# An antibody Fv against a Microbacterium RidA protein

The starting design is an antibody Fv that sits with its VH loops along a helix of the target and its VL loops over the neighboring turns. The target is a RidA family protein from Microbacterium sp. KSW4-10. Nothing here is measured: the structures and all changes in binding come from computation.

Target: MERTPVNPVAWSQQMGFHQGEVVSGQERTLYISGQTAMSRDGRPEHEGDLAAQLALATDNLEAVLSEAGMTLANLIRLNVYTTDVDALFPHYGVLAGRLGAAGVAPTTTMLGVARLAIPGQMVELEGTAVA

Starting design: VH: DVQLQESGPSLVKPSQTLSLTCSVTGDSITSDLWSWIRKFPGNRLEYMGYVSSSGRTYYNPSLKSRISITRDTSKNQYYLDLNSVTTEDTATYYCANSPYGYWGQGTLVTVSA VL: DIVLTQSPATLSVTPGNSVSLSCRASQSVDKNLHWYQQKSHESPRLLIKFTSQSLSGIPSRFSGSGSGTDFTLSINSVETEDFGMYFCQQLYLLPLTFGGGTKLEIK

The two are predicted to dock like this:
Amino acid sequence: MERTPVNPVAWSQQMGFHQGEVVSGQERTLYISGQTAMSRDGRPEHEGDLAAQLALATDNLEAVLSEAGMTLANLIRLNVYTTDVDALFPHYGVLAGRLGAAGVAPTTTMLGVARLAIPGQMVELEGTAVA
Amino acid sequence: DVQLQESGPSLVKPSQTLSLTCSVTGDSITSDLWSWIRKFPGNRLEYMGYVSSSGRTYYNPSLKSRISITRDTSKNQYYLDLNSVTTEDTATYYCANSPYGYWGQGTLVTVSA
Amino acid sequence: DIVLTQSPATLSVTPGNSVSLSCRASQSVDKNLHWYQQKSHESPRLLIKFTSQSLSGIPSRFSGSGSGTDFTLSINSVETEDFGMYFCQQLYLLPLTFGGGTKLEIK
Repeated sequence: MERTPVNPVAWSQQMGFHQGEVVSGQERTLYISGQTAMSRDGRPEHEGDLAAQLALATDNLEAVLSEAGMTLANLIRLNVYTTDVDALFPHYGVLAGRLGAAGVAPTTTMLGVARLAIPGQMVELEGTAVA
Repeated sequence: DVQLQESGPSLVKPSQTLSLTCSVTGDSITSDLWSWIRKFPGNRLEYMGYVSSSGRTYYNPSLKSRISITRDTSKNQYYLDLNSVTTEDTATYYCANSPYGYWGQGTLVTVSA
Repeated sequence: DIVLTQSPATLSVTPGNSVSLSCRASQSVDKNLHWYQQKSHESPRLLIKFTSQSLSGIPSRFSGSGSGTDFTLSINSVETEDFGMYFCQQLYLLPLTFGGGTKLEIK
């Protein structure tokens, strides 16, 4: 498998993502459902605490990867949905630190949304991984 | 600066449970991943597993039925339990932080009758 | 599991000379390979992360190169403090795995 970053401009790399990425010769593709701050038993956690929600959502994303024998380094695509982009940015280091520690810069989109499906959840992470 | 220190018994009898503590200072165990790694005689290193910032765990499949990693966030400690040990579990046990730039000093555990 | 094969198992060198240590992976690990030094009675010390990235506090004589399956740690002008064990580790797929090590010793 080969991954080739595609950056016609450079500015996104200092923000921790590539403009695009060509993937060829992968054997497995993992599509990851949106991850929110849900406990192991399916209970919403950390209402009103966006930093704690992002930390748990990141752990849940990594748990899906781990179950497939993958790591955060296998991410090629990341979508970040939040109910309040301005409130999320001061806490984004929670996720960005984990991605940096894994040496990965997935193609990334962050969007503000009117609400998430589960009441009280303020951030949701959706990813695609390859190996 | 993050510091990790292993503690626990240096001698365990076969069939018993090996239990170790990692005490962490300089950072909260509610951030990053916190791992156990062991080094066998003859310099072979084995990654055993981790506990995540939210308390989720990963275990090496080679140890899955015998290993448990837990934590106590109020003490800033995380723990290794390895059940049903044999002499093949004799090793130096390390705790470590992602991206593995911080390691404890290691503790030798001998499994002997 | 990804097997990392380090060669040579032992490398004897006169201080002042340069050396290269090899780590070969059984399948691609992209650039997700770290190098560690372990001296007697010490814990492992991270030397190089992600194949070639340097770290604060590590002498510049240590450098790394490679990608995919073939990786090299280079030590330019070996010093007496550099003798000890060197390990590679892949952080790409679970379980994480280590190489068998290369012992660097004085000739």

Numbering runs sequentially along each chain. Binder residues are marked VH or VL, and unmarked residues are the target's. CDR-H2 hydrogen-bonds to D59, N60 and S66, CDR-L3 lies along G69 to N74, and the other VL loops reach A102 and G103. Each variant is compared with the parent sequence, the best design so far.

## CDR-H2 and the VL contacts

Problem: VH S53 hydrogen-bonds to D59. Is a colleague right that VH S53W binds more poorly than the parent sequence?

Solution: Yes, by prediction. Tryptophan packs against R98 and VH R56 gains a salt bridge to D59, but these apparently cannot offset the hydrogen bonds lost at VH S53 and VH Y50.

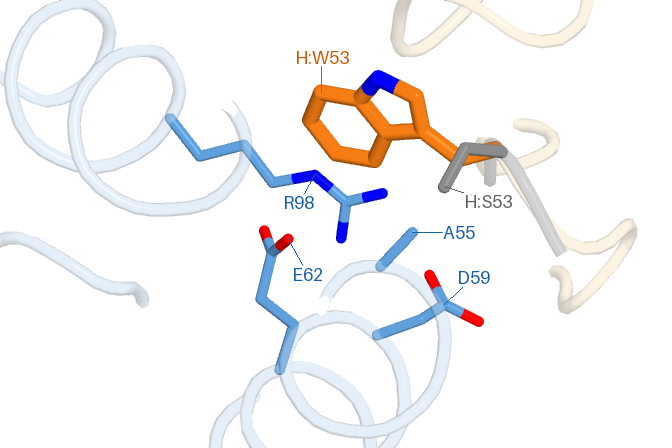
VH S53W near D59 and R98, with the old side chain gray, the new one orange and target residues blue. In every panel, a dashed line is a polar contact in that particular model; the text counts only contacts that most of the models share.

Problem: VH Y50 hydrogen-bonds to S66. Can VH Y50I be regarded as beneficial?

Solution: No, it is predicted to be very detrimental. No reliable binding arrangement emerges, perhaps because isoleucine lacks tyrosine's reach and hydroxyl.

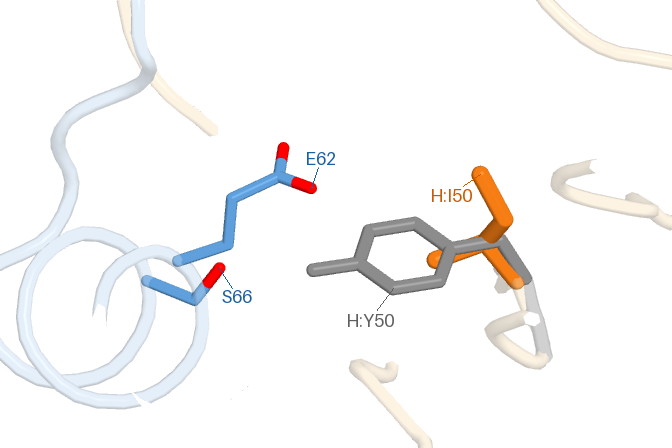
VH Y50I near E62 and S66.

Problem: VL F50 rests against A102 and G103. Does VL F50Y help or hurt?

Solution: It hurts badly in the model, which cannot place the Fv with confidence. This close fit may leave no room for a hydroxyl.

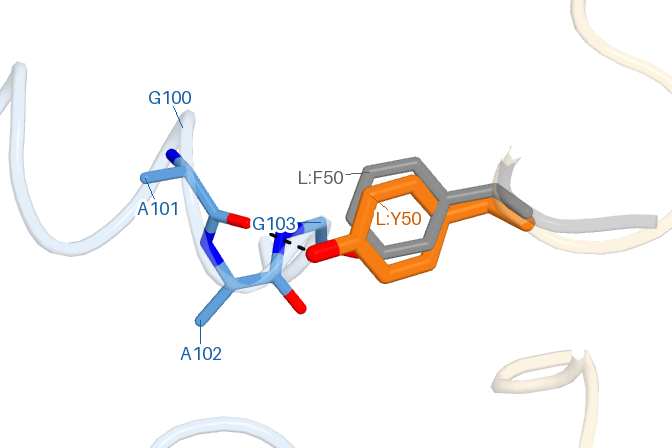
VL F50Y beside G100 to G103.

Problem: VH Y50L also replaces the tyrosine bonded to S66. Should I worry about binding?

Solution: Yes, it is predicted to worsen sharply, with the complex again unresolved. Neither aliphatic replacement serves, suggesting a need for the ring, the hydroxyl or both.

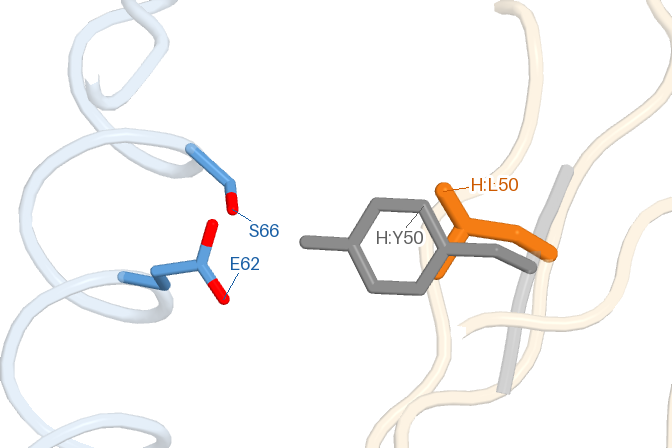
VH Y50L near E62 and S66.

Problem: VL L93 packs against M70. Does VL L93D weaken binding, as a colleague thinks?

Solution: Yes, the computed loss is large, and the variant's position is uncertain. A short, charged side chain is probably a poor partner for methionine.

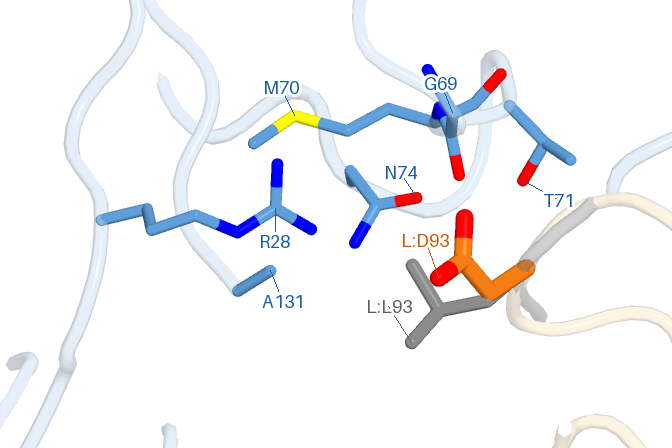
VL L93D laid onto the earlier design's pose, near M70, T71 and N74.

Problem: VH S54 nestles against D59, hydrogen-bonding through both backbone and side chain. Is VH S54N beneficial?

Solution: No, it is expected to do serious harm. No dependable pose appears, and asparagine may be too large to reproduce serine's close bonding.

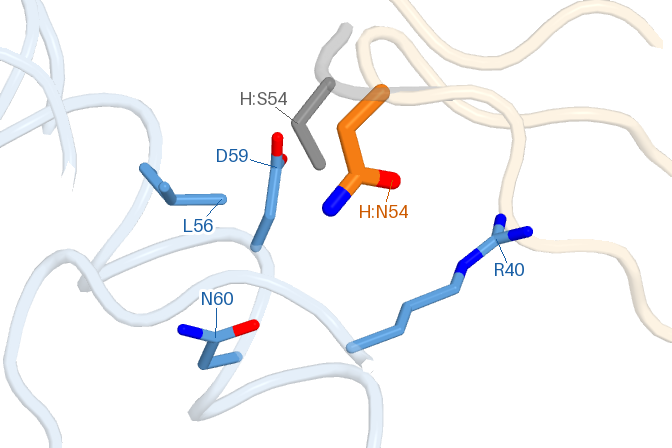
VH S54N near L56, D59 and N60.

Problem: VH R56 hydrogen-bonds to N60 but lies near the similarly charged R40. Does VH R56S help or hurt?

Solution: It hurts greatly in the prediction, leaving the docking in doubt. Serine removes the charge but may be too small to keep contact with the helix.

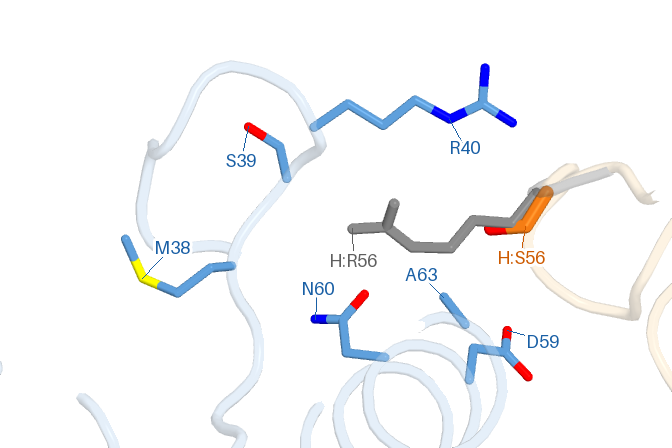
VH R56S near R40, N60 and A63.

## The VL loops

Problem: VL N32 hydrogen-bonds to the A102 backbone. Could VL N32Q wreck binding?

Solution: No, it is predicted to enhance it. Glutamine gives up that bond and packs against A73, probably helped by its extra length. This variant becomes the parent sequence.

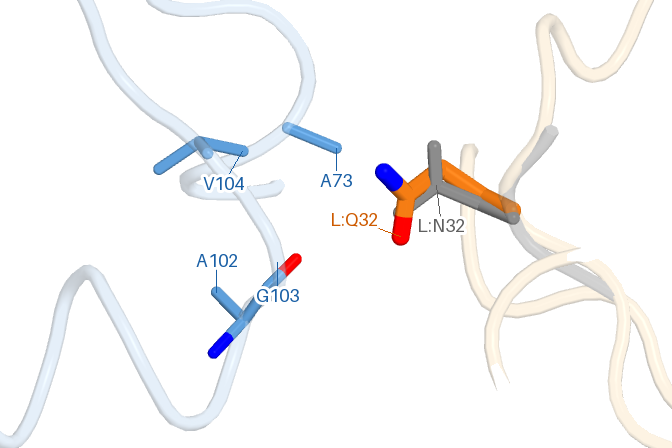
VL N32Q near A73, A102 and G103.

Problem: VL F50V replaces the ring lying on A102 and G103. Is a colleague right to expect poorer binding?

Solution: Yes, much poorer in the model. Valine only grazes G103. Since tyrosine also fares badly, the site seems to need both phenylalanine's breadth and its nonpolar edge.

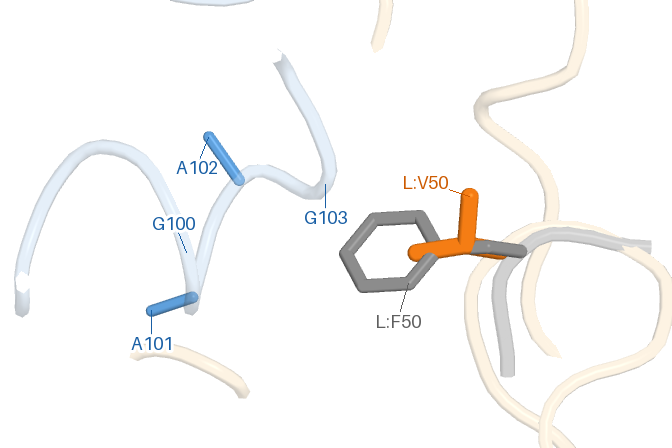
VL F50V beside G100 to G103.

Problem: VL L96 just brushes T71. Can VL L96I be considered beneficial?

Solution: No, it is predicted to be detrimental. Isoleucine keeps no lasting contact with the target, though so small a change hardly explains the result.

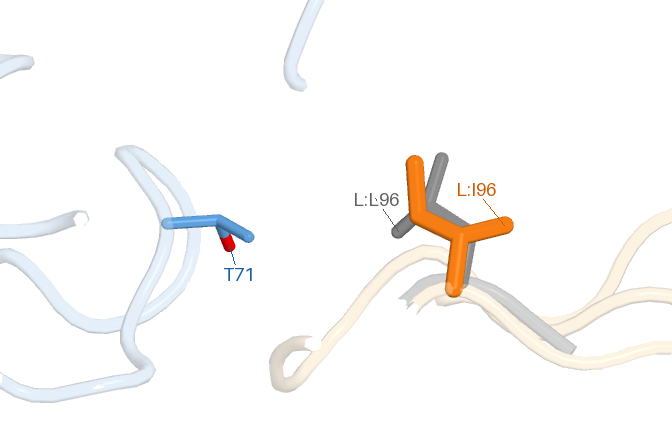
VL L96I near T71.

## Around A63 and T71

Problem: In the current parent sequence, VH R56 packs against A63, bonds to N60 and remains near R40. Does VH R56H help or hurt?

Solution: It helps, according to the model. Histidine keeps the A63 contact without the N60 bond. Elsewhere VL F50 reaches A101 and VL Y92 reaches M1, while VH S53 releases D59. A mostly neutral ring plausibly eases repulsion from R40 while supplying bulk that serine lacks. The substitution is carried forward.

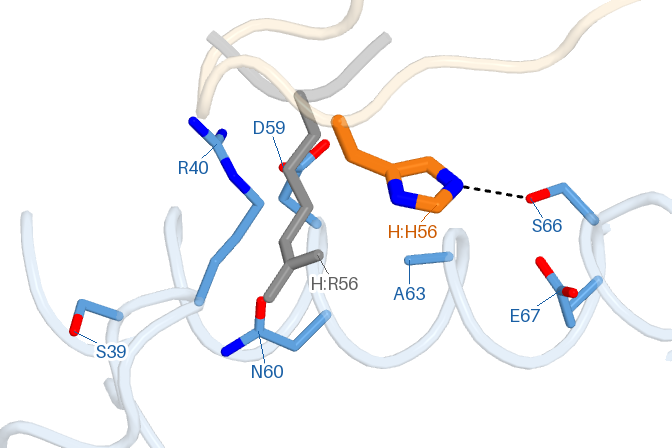
VH R56H near R40, N60 and A63.

Problem: VL L94 packs against S66, G69 and T71, and its backbone bonds to that of G69. Should VL L94R worry me?

Solution: Yes, predicted binding falls steeply. Arginine adds a salt bridge to E62 and a hydrogen bond to the M70 backbone, and VL Y92 bonds to N74. However, packing on G69 disappears, as do the new A101 and M1 contacts. The polar gains may come at the cost of fit.

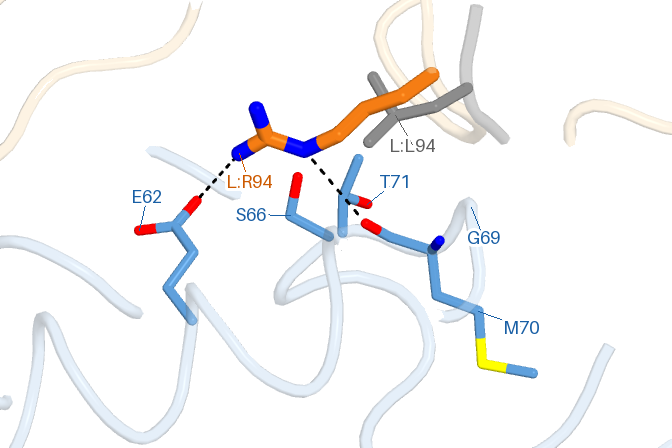
VL L94R near E62, S66, G69, M70 and T71.

Problem: VL Y92 lies against M1, A73 and N74, with its backbone bonded to T71. Does VL Y92F bind more poorly, as a colleague suspects?

Solution: No, predicted binding is comparable. Phenylalanine keeps all these contacts, so the hydroxyl appears dispensable. The parent sequence keeps tyrosine.

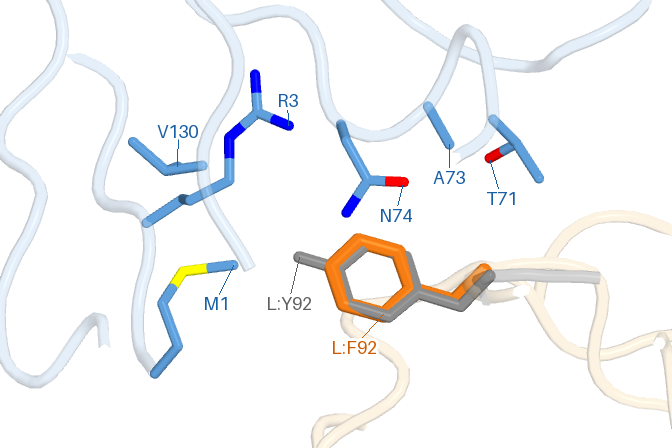
VL Y92F near M1, T71, A73 and N74.

## The acidic patch at D59 and E62

Problem: VH S52 hydrogen-bonds to D59. Is VH S52G beneficial?

Solution: No, it is computed to be roughly inconsequential and is not adopted. Glycine makes no steady contact, and the VL F50 contact with A101 and the VL L91 backbone bond to T71 also lapse. VH S54 may hold D59 well enough alone.

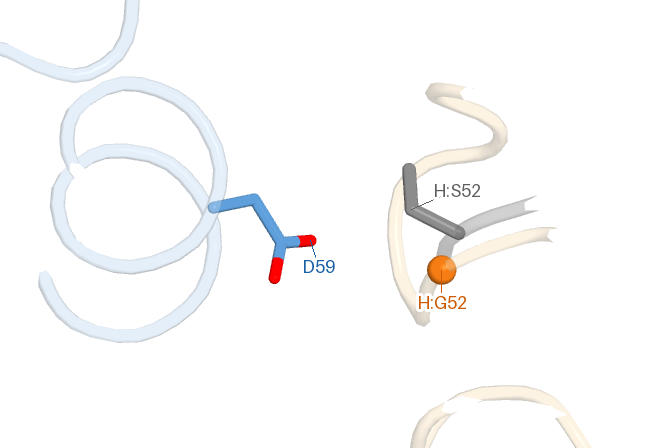
VH S52G near D59.

Problem: VH S54D replaces the serine that packs against and bonds to D59. Does it help or hurt?

Solution: It hurts severely in the model. Aspartate touches L56 and D59 but forfeits serine's bonds and sets one negative charge beside another. VH S53 regains D59 as VH S52 loses it. Because neutral asparagine also fares badly, size and bonding geometry probably matter as well as charge.

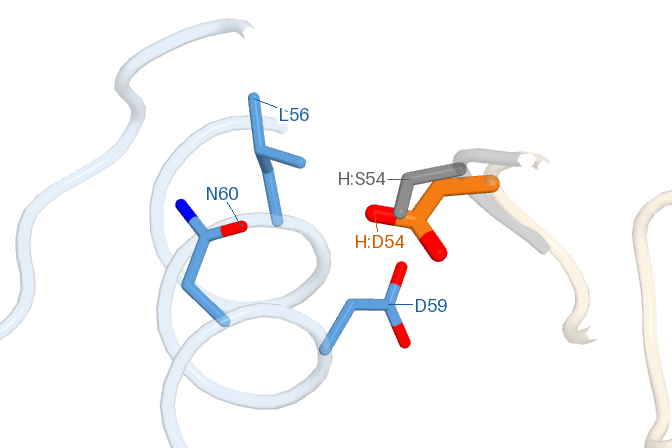
VH S54D near L56, D59 and N60.

Problem: VH L33, in CDR-H1, packs against E62. Should I fear VH L33K?

Solution: No, it is expected to strengthen binding, and it is kept. Lysine preserves the packing and adds a salt bridge to E62, while VH S53 bonds to D59 again. These gains seem to outweigh VH D32 approaching the like-charged E62 and VL F50 leaving A101.

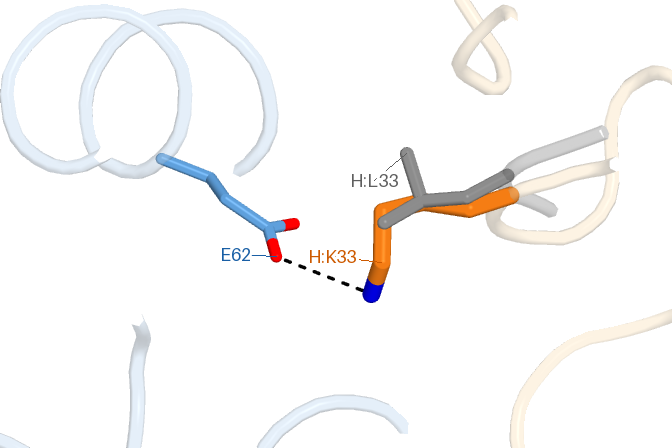
VH L33K near E62.

## The whole interface

The best design is VL N32Q + VH R56H + VH L33K, predicted to bind far better than the start. In its confidently modelled interface, VL Q32 also hydrogen-bonds to the G103 backbone, and VH D32 forms a salt bridge with R98.

Final design: VH: DVQLQESGPSLVKPSQTLSLTCSVTGDSITSDKWSWIRKFPGNRLEYMGYVSSSGHTYYNPSLKSRISITRDTSKNQYYLDLNSVTTEDTATYYCANSPYGYWGQGTLVTVSA VL: DIVLTQSPATLSVTPGNSVSLSCRASQSVDKQLHWYQQKSHESPRLLIKFTSQSLSGIPSRFSGSGSGTDFTLSINSVETEDFGMYFCQQLYLLPLTFGGGTKLEIK

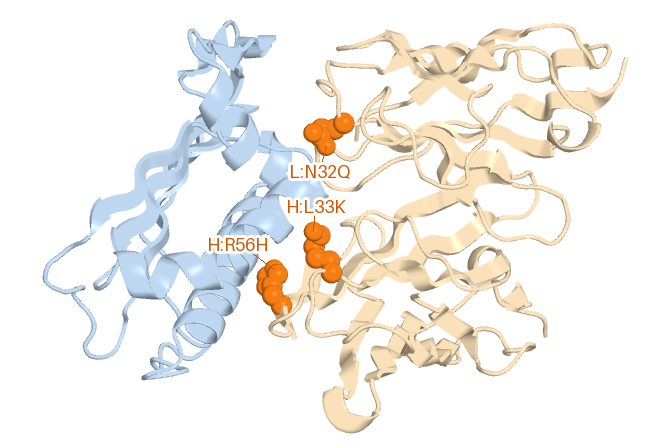
The final complex, with the target pale blue, the binder pale orange and side chains that differ from the start as orange spheres.

Along the target's helix, the predictions favor serine at VH 54 for D59, lysine at VH 33 for E62, histidine at VH 56 for A63 and tyrosine at VH 50 for S66. On the VL side, they favor glutamine at 32 near A73, phenylalanine at 50 over A102 and G103, and leucines at 93, 94 and 96 along the G69 to T71 loop. VL 92 accepts tyrosine or phenylalanine, and VH 52 tolerates glycine.

They argue against larger side chains at VH 53 and 54, aliphatic ones at either position 50, a hydroxyl at VL 50, serine at VH 56, aspartate at VL 93 and arginine at VL 94. A salt bridge to E62 appears to pay only when the surrounding fit largely survives.